# A nanobody against the helix and loop face of sporulation initiation phosphotransferase F

A methionine stood out on this site, a greasy side chain on a helix with acidic residues close by in the sequence. The target was sporulation initiation phosphotransferase F from Pirellulales, possibly just one domain of it, and the binder was a nanobody (VHH).

Target sequence: MCDSLLIVDDDPDQLDILSRIFPRSDYHVVAVNHPRRALEAASSQQFQVALLDLSLPDMDGMELMQRLQRTQDSLQVIILSGYDYPSSNAKADGAFAVLTKPCSLALLKATVTRALERKVVVSMS

Starting nanobody: EVQLVESGGGLVQAGESLRLSCAASGSISDIFSMGWYRQPPGKQREGVAAIYRSGYTHYAESVKGRFAISKANAKNTVYLQMNSLRPEDTAVYYCKVTLSDGDYWGQGTQVTVSS

The two are predicted to dock like this:
Amino acid sequence: MCDSLLIVDDDPDQLDILSRIFPRSDYHVVAVNHPRRALEAASSQQFQVALLDLSLPDMDGMELMQRLQRTQDSLQVIILSGYDYPSSNAKADGAFAVLTKPCSLALLKATVTRALERKVVVSMS
Amino acid sequence: EVQLVESGGGLVQAGESLRLSCAASGSISDIFSMGWYRQPPGKQREGVAAIYRSGYTHYAESVKGRFAISKANAKNTVYLQMNSLRPEDTAVYYCKVTLSDGDYWGQGTQVTVSS
């Protein structure tokens, strides 16, 4: 059974690259270019990991993460950001990890693998 | 039911400052984020600034260094300090609050910056 991966990025070149590095033999990949389409996909299937660009039209990637996790509470989210977003803040806001663009494809794949190991982060503050 | 009350808009001259506020009232669950969007005349609504639960702030490139978002958690209130205003900042400004149970929008407040 393949793990399901949601990818959301409004840059078509970035979306194409991200879709290709996760082969269909290992992943069921849904790649969309708009947060509305991500919400539609999540209404019809479950995802284990989501890669969300922070800069998206109409709602940012953190707002999208919150919306997705509202109905898929085990979803692990990796945020892709064009500038610094401290890891401690991102984790406190509900992300598994944040990666600053540009990042290597190897780091991205390793981070997805770690997220699939389903480490639950519980904030007890 | 959640209600958002925006205030602080108005007409100012270029280079001046305004401070917007937005108070959330009603059945307030955990607040995930609070923020501001704006709709310039004849254009699509765009994000201006957001502050997340952790305190991290995010700004549109066009307002970085001029605008500052802050919150008062005890009052469920978000503020937008707008300094060095320009005519292109003219827009209807909307407060948005994202809670665990839904997203809520204010009705908007007009900001007009004359040259």
């Amino acid at each position: 059974m393949c793990d399901s991966l949601l990818i959301v990025d409004d840059d078509p070149d970035q979306l194409d690259i991200l879709s290709r590095i996760f082969p269909r033999s290992d992943y069921h990949v849904v790649a969309v270019n708009h947060p509305r389409r991500a919400l539609e996909a999540a209404s019809s299937q479950q995802f284990q990991v989501a890669l969300l660009d922070l800069s998206l039209p109409d709602m940012d990637g953190m707002e999208l993460m919150q919306r997705l996790q509202r109905t898929q509470d085990s979803l692990q989210v990796i945020i892709l950001s064009g500038y610094d977003y401290p890891s401690s803040n991102a984790k406190a806001d509900g992300a598994f990890a944040v990666l600053t663009k540009p990042c290597s494809l190897a780091l991205l794949k390793a981070t997805v693998t770690r997220a699939l190991e389903r480490k639950v982060v519980v904030s007890m503050s | 039911e959640v209600q958002l009350v925006e205030s602080g808009g108005g007409l100012v001259q270029a280079g001046e400052s305004l401070r917007l506020s937005c108070a959330a009232s009603g059945s307030i669950s955990d607040i995930f984020s609070m923020g501001w969007y704006r709709q310039p005349p004849g254009k699509q609504r765009e994000g201006v600034a957001a502050i997340y639960r952790s305190g991290y702030t995010h700004y549109a490139e066009s307002v970085k260094g001029r605008f500052a978002i802050s919150k008062a958690n005890a009052k469920n209130t978000v503020y937008l300090q707008m300094n060095s205003l320009r005519p292109e900042d003219t827009a209807v400004y909307y407060c948005k609050v994202t809670l665990s149970d839904g997203d809520y929008w204010g009705q908007g407040t007009q900001v007009t910056v004359s040259s």

All structures and effects on binding here were computed from models, not measured. Numbering is sequential along each chain and follows no antibody scheme.

That methionine was the target's Met62, on a helix that also carried Glu63, Gln66, Arg67 and Arg70. The nanobody's CDR1 and CDR3 met this helix, while CDR2 reached Asp60 and the stretch from Tyr83 to Asp93. Each variant made one change to the parent sequence, meaning the best design up to that point.

## CDR3 and the flank of CDR2

The first variant changed the nanobody's Asp103 to Asn, replacing a CDR3 residue that formed a salt bridge with the target's Arg67. Predicted affinity was lower, and the parent sequence stayed. Asn103 hydrogen bonded to the target's Glu63 instead. An amide keeps the shape of aspartate without its charge, but this variant alone could not show that the lost charge was to blame.

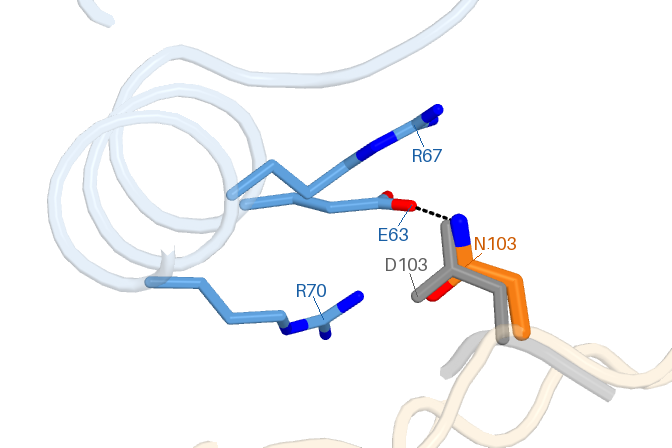
Asp103 to Asn near Glu63, Arg67 and Arg70, with the old side chain in gray, the new one in orange and target residues in blue. Here and below, any dashes link polar atoms that lie close in one sampled model; the text follows the consensus of the predictions, so the two can differ.

Next came Thr57 to Leu in CDR2, where the threonine had no lasting contact with the target. The modelled interaction got much stronger, and Leu57 was carried forward. The leucine made no steady contact either, although the nanobody's framework Tyr37 now packed against the target's Met59 and Glu63 and hydrogen bonded to the backbone of Asp60. The effect was presumably indirect, perhaps through the way CDR2 sat.

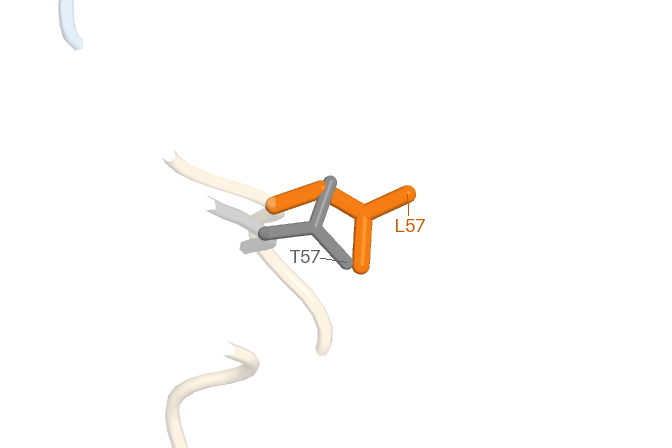
Thr57 to Leu, with no target residue near enough to be drawn.

## Around the target's Met62 and Glu63

Changing Lys96 to Thr replaced a CDR3 side chain that lay against the target's Glu63, formed a salt bridge with it and hydrogen bonded to the backbone of Asp58. This was expected to hurt badly and was dropped. The model could no longer place the nanobody with confidence. Threonine probably lacked both the reach and the positive charge that this acidic patch called for.

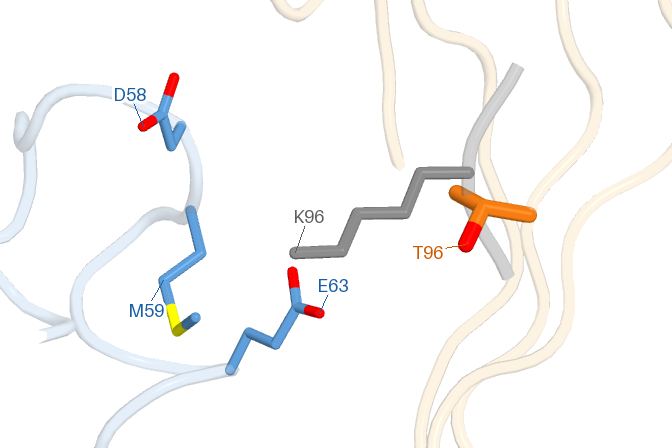
Lys96 to Thr beside the target's Asp58, Met59 and Glu63.

In CDR1, Phe32 rested on the target's Met62, Met65, Gln66 and Asp93, and one variant changed Phe32 to Asp. It was predicted to bind far more weakly and was set aside. No reliable complex emerged. A small carboxylate is a poor cover for methionines, and it may also have been repelled by Asp93.

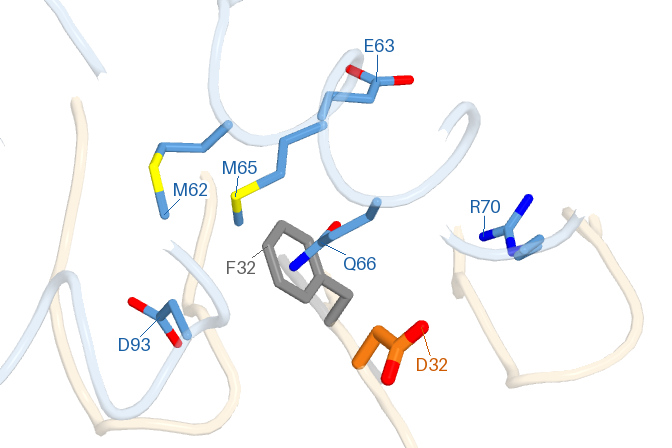
Phe32 to Asp among target residues including Met62, Met65, Gln66 and Asp93.

Tyr52 to His altered a CDR2 residue that hydrogen bonded to the target's Asp60 and packed against Asp60, Met62 and Tyr85. Predicted affinity was much lower, so the tyrosine stayed. The binding mode became uncertain. Histidine is also aromatic and can donate a hydrogen bond, but it was probably too short to do both of the tyrosine's jobs.

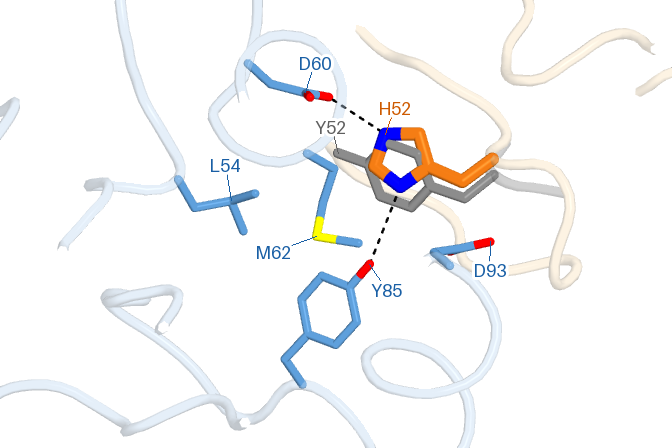
Tyr52 to His, with the target's Asp60, Met62 and Tyr85 among the residues shown.

## The CDR2 turn

The nanobody's Tyr56 lay across the target's Tyr85, Pro86 and Asn89 and hydrogen bonded to the backbone of Asp84. Changing Tyr56 to Gly was predicted to boost binding greatly, and the glycine joined Leu57 in the parent sequence.

Gly56 only grazed Tyr85 and Asn89, but its neighbours gained hydrogen bonds: Ser54 to the backbone of the target's Asn89, and both the Leu57 backbone and His58 to the target's Tyr83. Meanwhile, Phe32 lost its packing on Met65, and Tyr37 its packing on Met59 and Glu63. Removing the ring, or making the backbone more flexible, may have let CDR2 settle into a better fit. A side chain with many contacts is not necessarily the best occupant of its position.

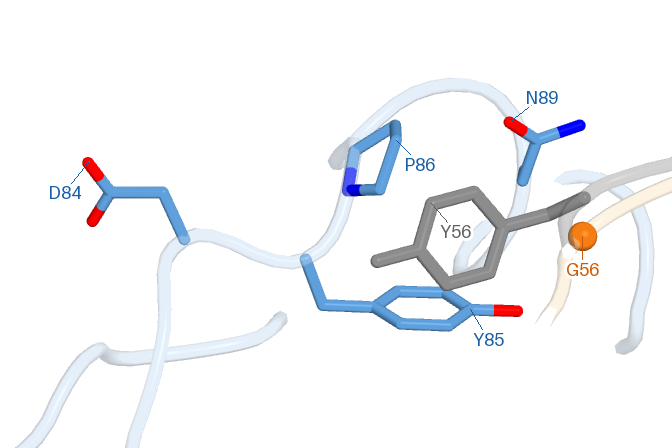
Tyr56 to Gly next to the target's Asp84, Tyr85, Pro86 and Asn89.

One position earlier, Gly55 to Trp replaced a residue that only brushed the target's Asn89. The modelled interaction got far weaker, and the change was discarded. There was no dependable placement of the nanobody. The turn may have had no room for an indole, or it may have needed backbone angles that glycine adopts most easily.

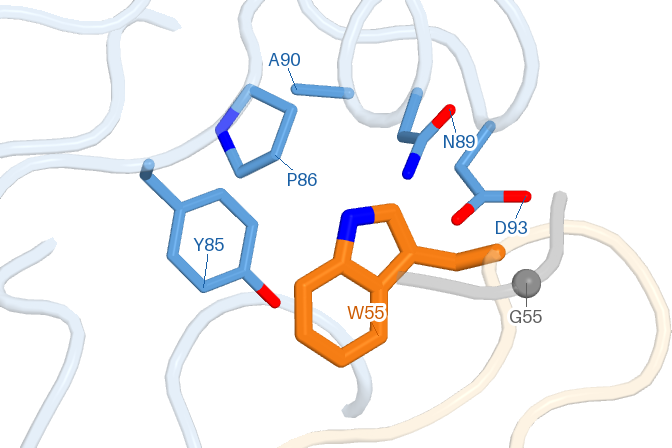
Gly55 to Trp near target residues including Tyr85, Asn89 and Asp93.

Tyr52 to Lys revisited the ring that sat on the target's Asp60, Met62 and Tyr85 and hydrogen bonded to Asp60. It was predicted to diminish binding sharply and was not kept. The nanobody shifted, and Lys52 found no stable partner. Its Lys96 also stopped packing on Glu63, and the Leu99 backbone lost its hydrogen bond to Arg70. A positive charge might seem to suit Asp60, but a flexible chain apparently could not stand in for the flat ring.

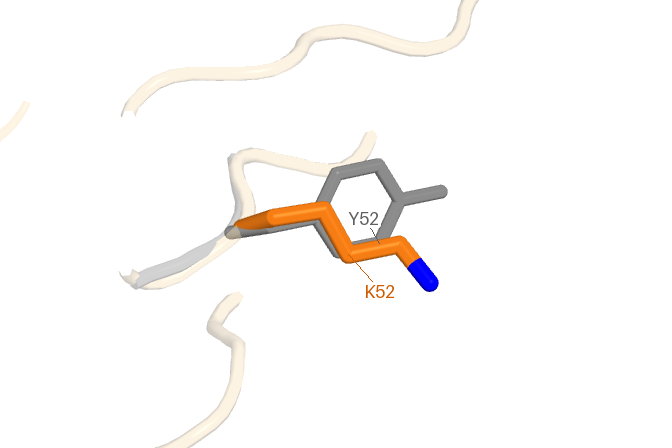
Tyr52 to Lys, with the old binder laid onto the new pose and no target residue close enough to draw.

## CDR3 and CDR2 at the edges of the site

Another variant changed Asp103 to Thr, at the CDR3 position that formed the salt bridge with the target's Arg67. Predicted affinity was about the same, and the parent sequence was retained. Thr103 made only glancing contact with Glu63 and Arg67. The nanobody's Thr98 gained a hydrogen bond to Glu63, while Leu99 lost its backbone bond to Arg70. The salt bridge therefore looked dispensable, at least in this parent sequence, and the contacts did not clearly explain why asparagine had fared worse earlier.

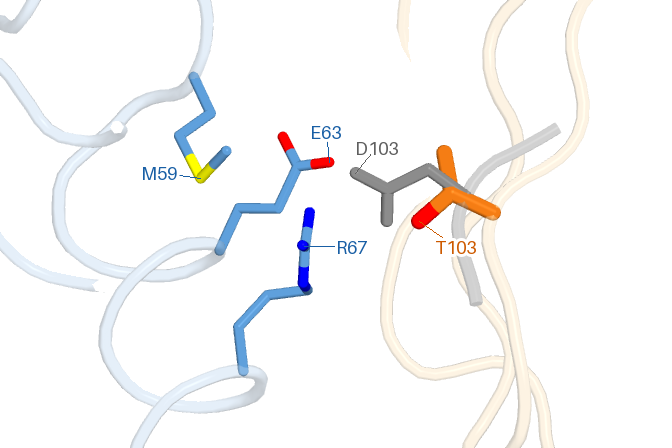
Asp103 to Thr beside the target's Met59, Glu63 and Arg67.

Gly55 to Leu tried a medium-sized side chain where the glycine lightly touched the target's Asn89. This was expected to hurt severely, and Gly55 remained. As with tryptophan, the model settled on no convincing complex. Both results fitted either a cramped spot or a turn that depended on glycine.

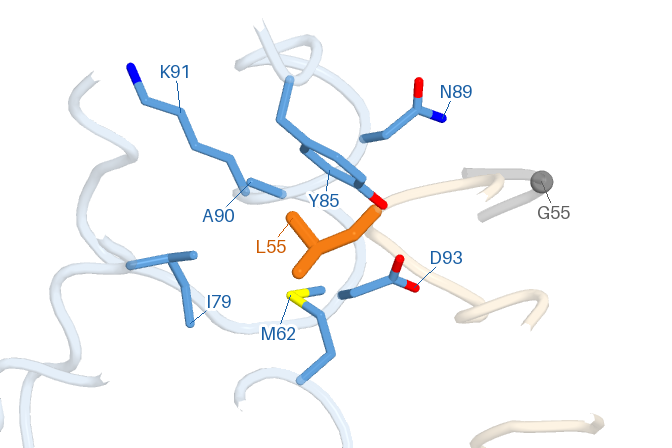
Gly55 to Leu, laid onto the earlier design's pose, near target residues including Tyr85, Asn89 and Asp93.

His58 to Val changed a CDR2 residue that packed on the target's Leu54 and Tyr83 and hydrogen bonded to Ser55 and Tyr83. The variant was predicted to bind much more weakly and went no further. Val58 packed on Asp60 and Tyr85 instead, and the interface rearranged. The nanobody's Tyr52 picked up Gln66 and the Glu63 backbone, Phe32 left Met62, Gln66 and Asp93, and Lys96 came close to the like-charged Arg67. Since a valine side chain cannot hydrogen bond, the histidine's polar contacts had probably helped hold the nanobody in register.

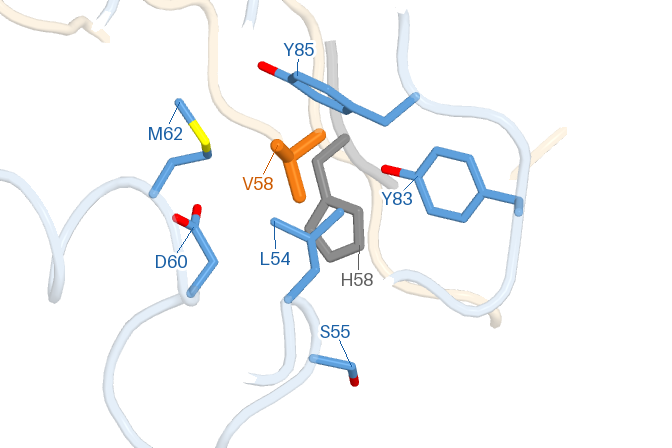
His58 to Val among target residues including Leu54, Ser55, Asp60, Tyr83 and Tyr85.

In CDR3, Ser100 to Asp changed a residue whose backbone hydrogen bonded to the target's Arg70. Predicted affinity was higher, and Asp100 entered the parent sequence. The backbone bond persisted, and the nanobody's Tyr37 regained its packing on Met59 and Glu63. A negative charge may have suited the neighbourhood of Arg67 and Arg70, but no new salt bridge appeared, so that explanation remained tentative.

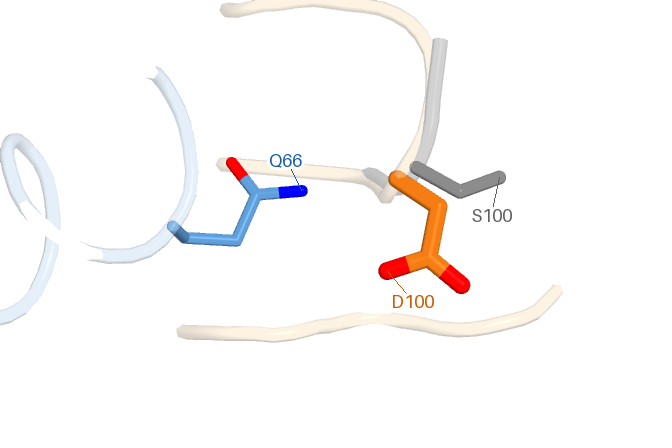
Ser100 to Asp, shown with the target's Gln66.

## Along the target's Met62 helix

Tyr52 to Asp put an acid in place of the CDR2 ring that contacted the target's Met62 and Tyr85 and hydrogen bonded to Asp60. The modelled interaction got much weaker, and the parent sequence stood. No trustworthy pose was found. Aspartate likely added repulsion from Asp60, but the histidine and lysine results suggested that losing the tyrosine was costly regardless of charge.

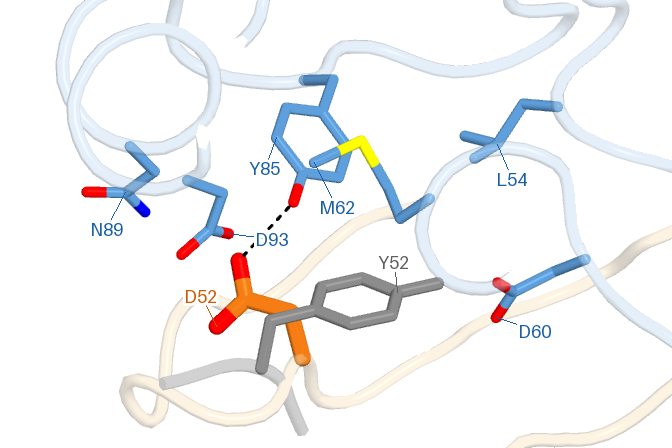
Tyr52 to Asp near target residues including Asp60, Met62 and Tyr85.

Phe32 to Gly removed the CDR1 side chain that now covered the target's Met62, Gln66 and Asp93. It was predicted to diminish binding heavily and was rejected. Gly32 scarcely reached Gln66. In the framework, Tyr37 lost its packing on Met59 and Glu63, and Arg45 lost a salt bridge with the target's Asp58. Because glycine adds no charge, the missing ring itself seemed to matter.

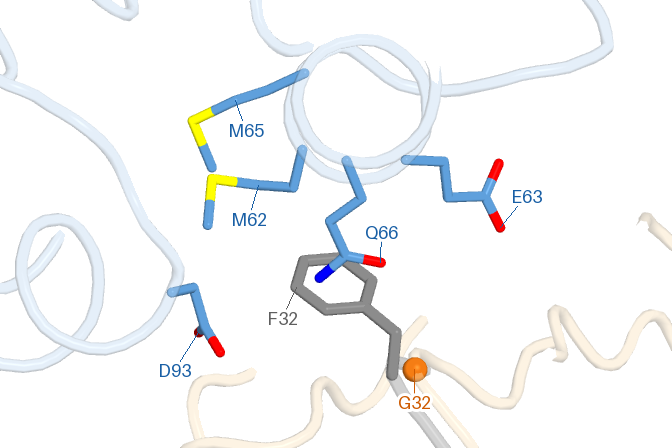
Phe32 to Gly facing target residues including Met62, Gln66 and Asp93.

With Gly102 to Asp, a CDR3 residue that just skimmed the target's Arg70 became acidic. Predicted affinity was essentially unchanged, so Gly102 stayed. Asp102 remained at the fringe of Arg70, although the Asp100 backbone gained a hydrogen bond to the target's Gln66. Merely placing an acid near an arginine was apparently not enough.

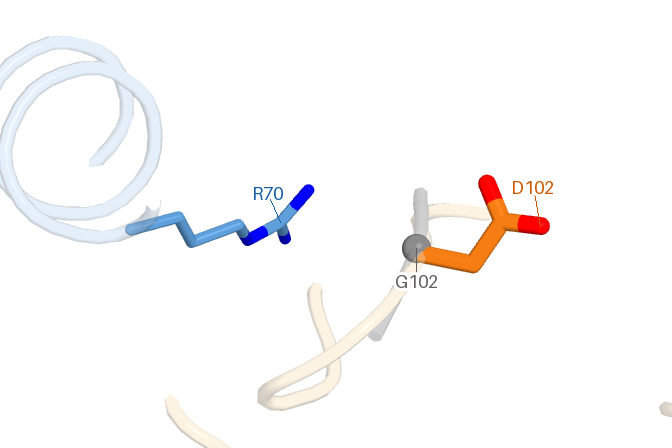
Gly102 to Asp near the target's Arg70.

Phe32 to Leu kept a hydrophobic side chain where the ring lay on the target's Met62, Gln66 and Asp93. This variant was predicted to bind far more weakly and was not adopted. Leu32 packed only on Gln66. The nanobody's Ser33 lost a hydrogen bond to Glu63, Tyr37 lost its contacts with Met59 and the Asp60 backbone, and Asp103 ended up near the like-charged Glu63. Taken with the aspartate and glycine variants, this suggested a need for the breadth of an aromatic ring.

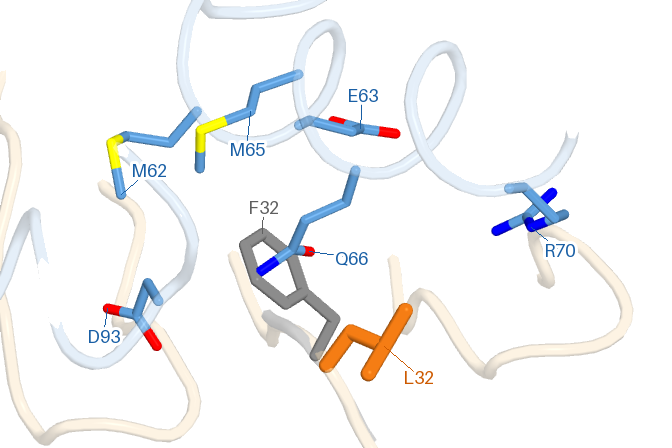
Phe32 to Leu among target residues including Met62, Glu63, Gln66 and Asp93.

Lys96 to Ser shortened the CDR3 side chain that packed and formed a salt bridge with the target's Glu63 and hydrogen bonded to the Asp58 backbone. It was expected to hurt greatly, and the lysine was kept. The model gave no credible arrangement of the two proteins. Like threonine, serine offered a short, neutral hydroxyl where a long, positive side chain seemed necessary.

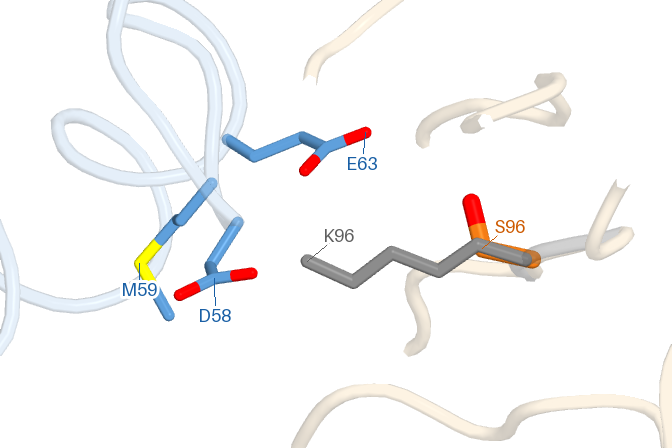
Lys96 to Ser, laid onto the earlier design's pose, with the target's Asp58, Met59 and Glu63.

## The whole interface

The best design combined Thr57 to Leu, Tyr56 to Gly and Ser100 to Asp. It was predicted to bind far more tightly than the starting nanobody, and its interface was modelled with confidence.

Final nanobody: EVQLVESGGGLVQAGESLRLSCAASGSISDIFSMGWYRQPPGKQREGVAAIYRSGGLHYAESVKGRFAISKANAKNTVYLQMNSLRPEDTAVYYCKVTLDDGDYWGQGTQVTVSS

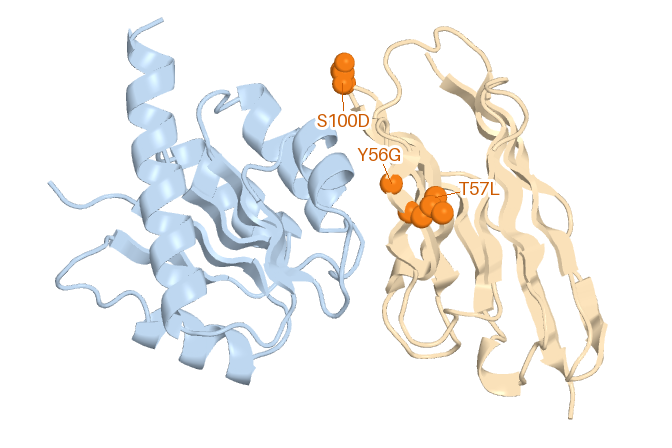
The final complex, with the target in pale blue, the binder in pale orange and the side chains that differ from the start as orange spheres.

The predictions favored aromatic rings around the target's Met62: phenylalanine at nanobody position 32, and tyrosine at 52, where it also hydrogen bonded to Asp60. They favored the long, positive Lys96 against the target's Glu63 and Asp58 backbone, and a polar ring, His58, against Ser55 and Tyr83. The nanobody's Ser33, Tyr37, Arg45 and Ser54 also contributed contacts, but were never varied.

Around that core, the models preferred glycines at 55 and 56 in the CDR2 turn, leucine at 57 and aspartate at 100, all apparently for reasons other than direct side-chain contact. The CDR3 edge was more forgiving, accepting aspartate at 102 and threonine at 103, though asparagine at 103 was disfavored. On these predictions, the things to avoid were smaller or nonaromatic replacements at 32 and 52, short neutral residues at 96, valine at 58 and bulk at 55.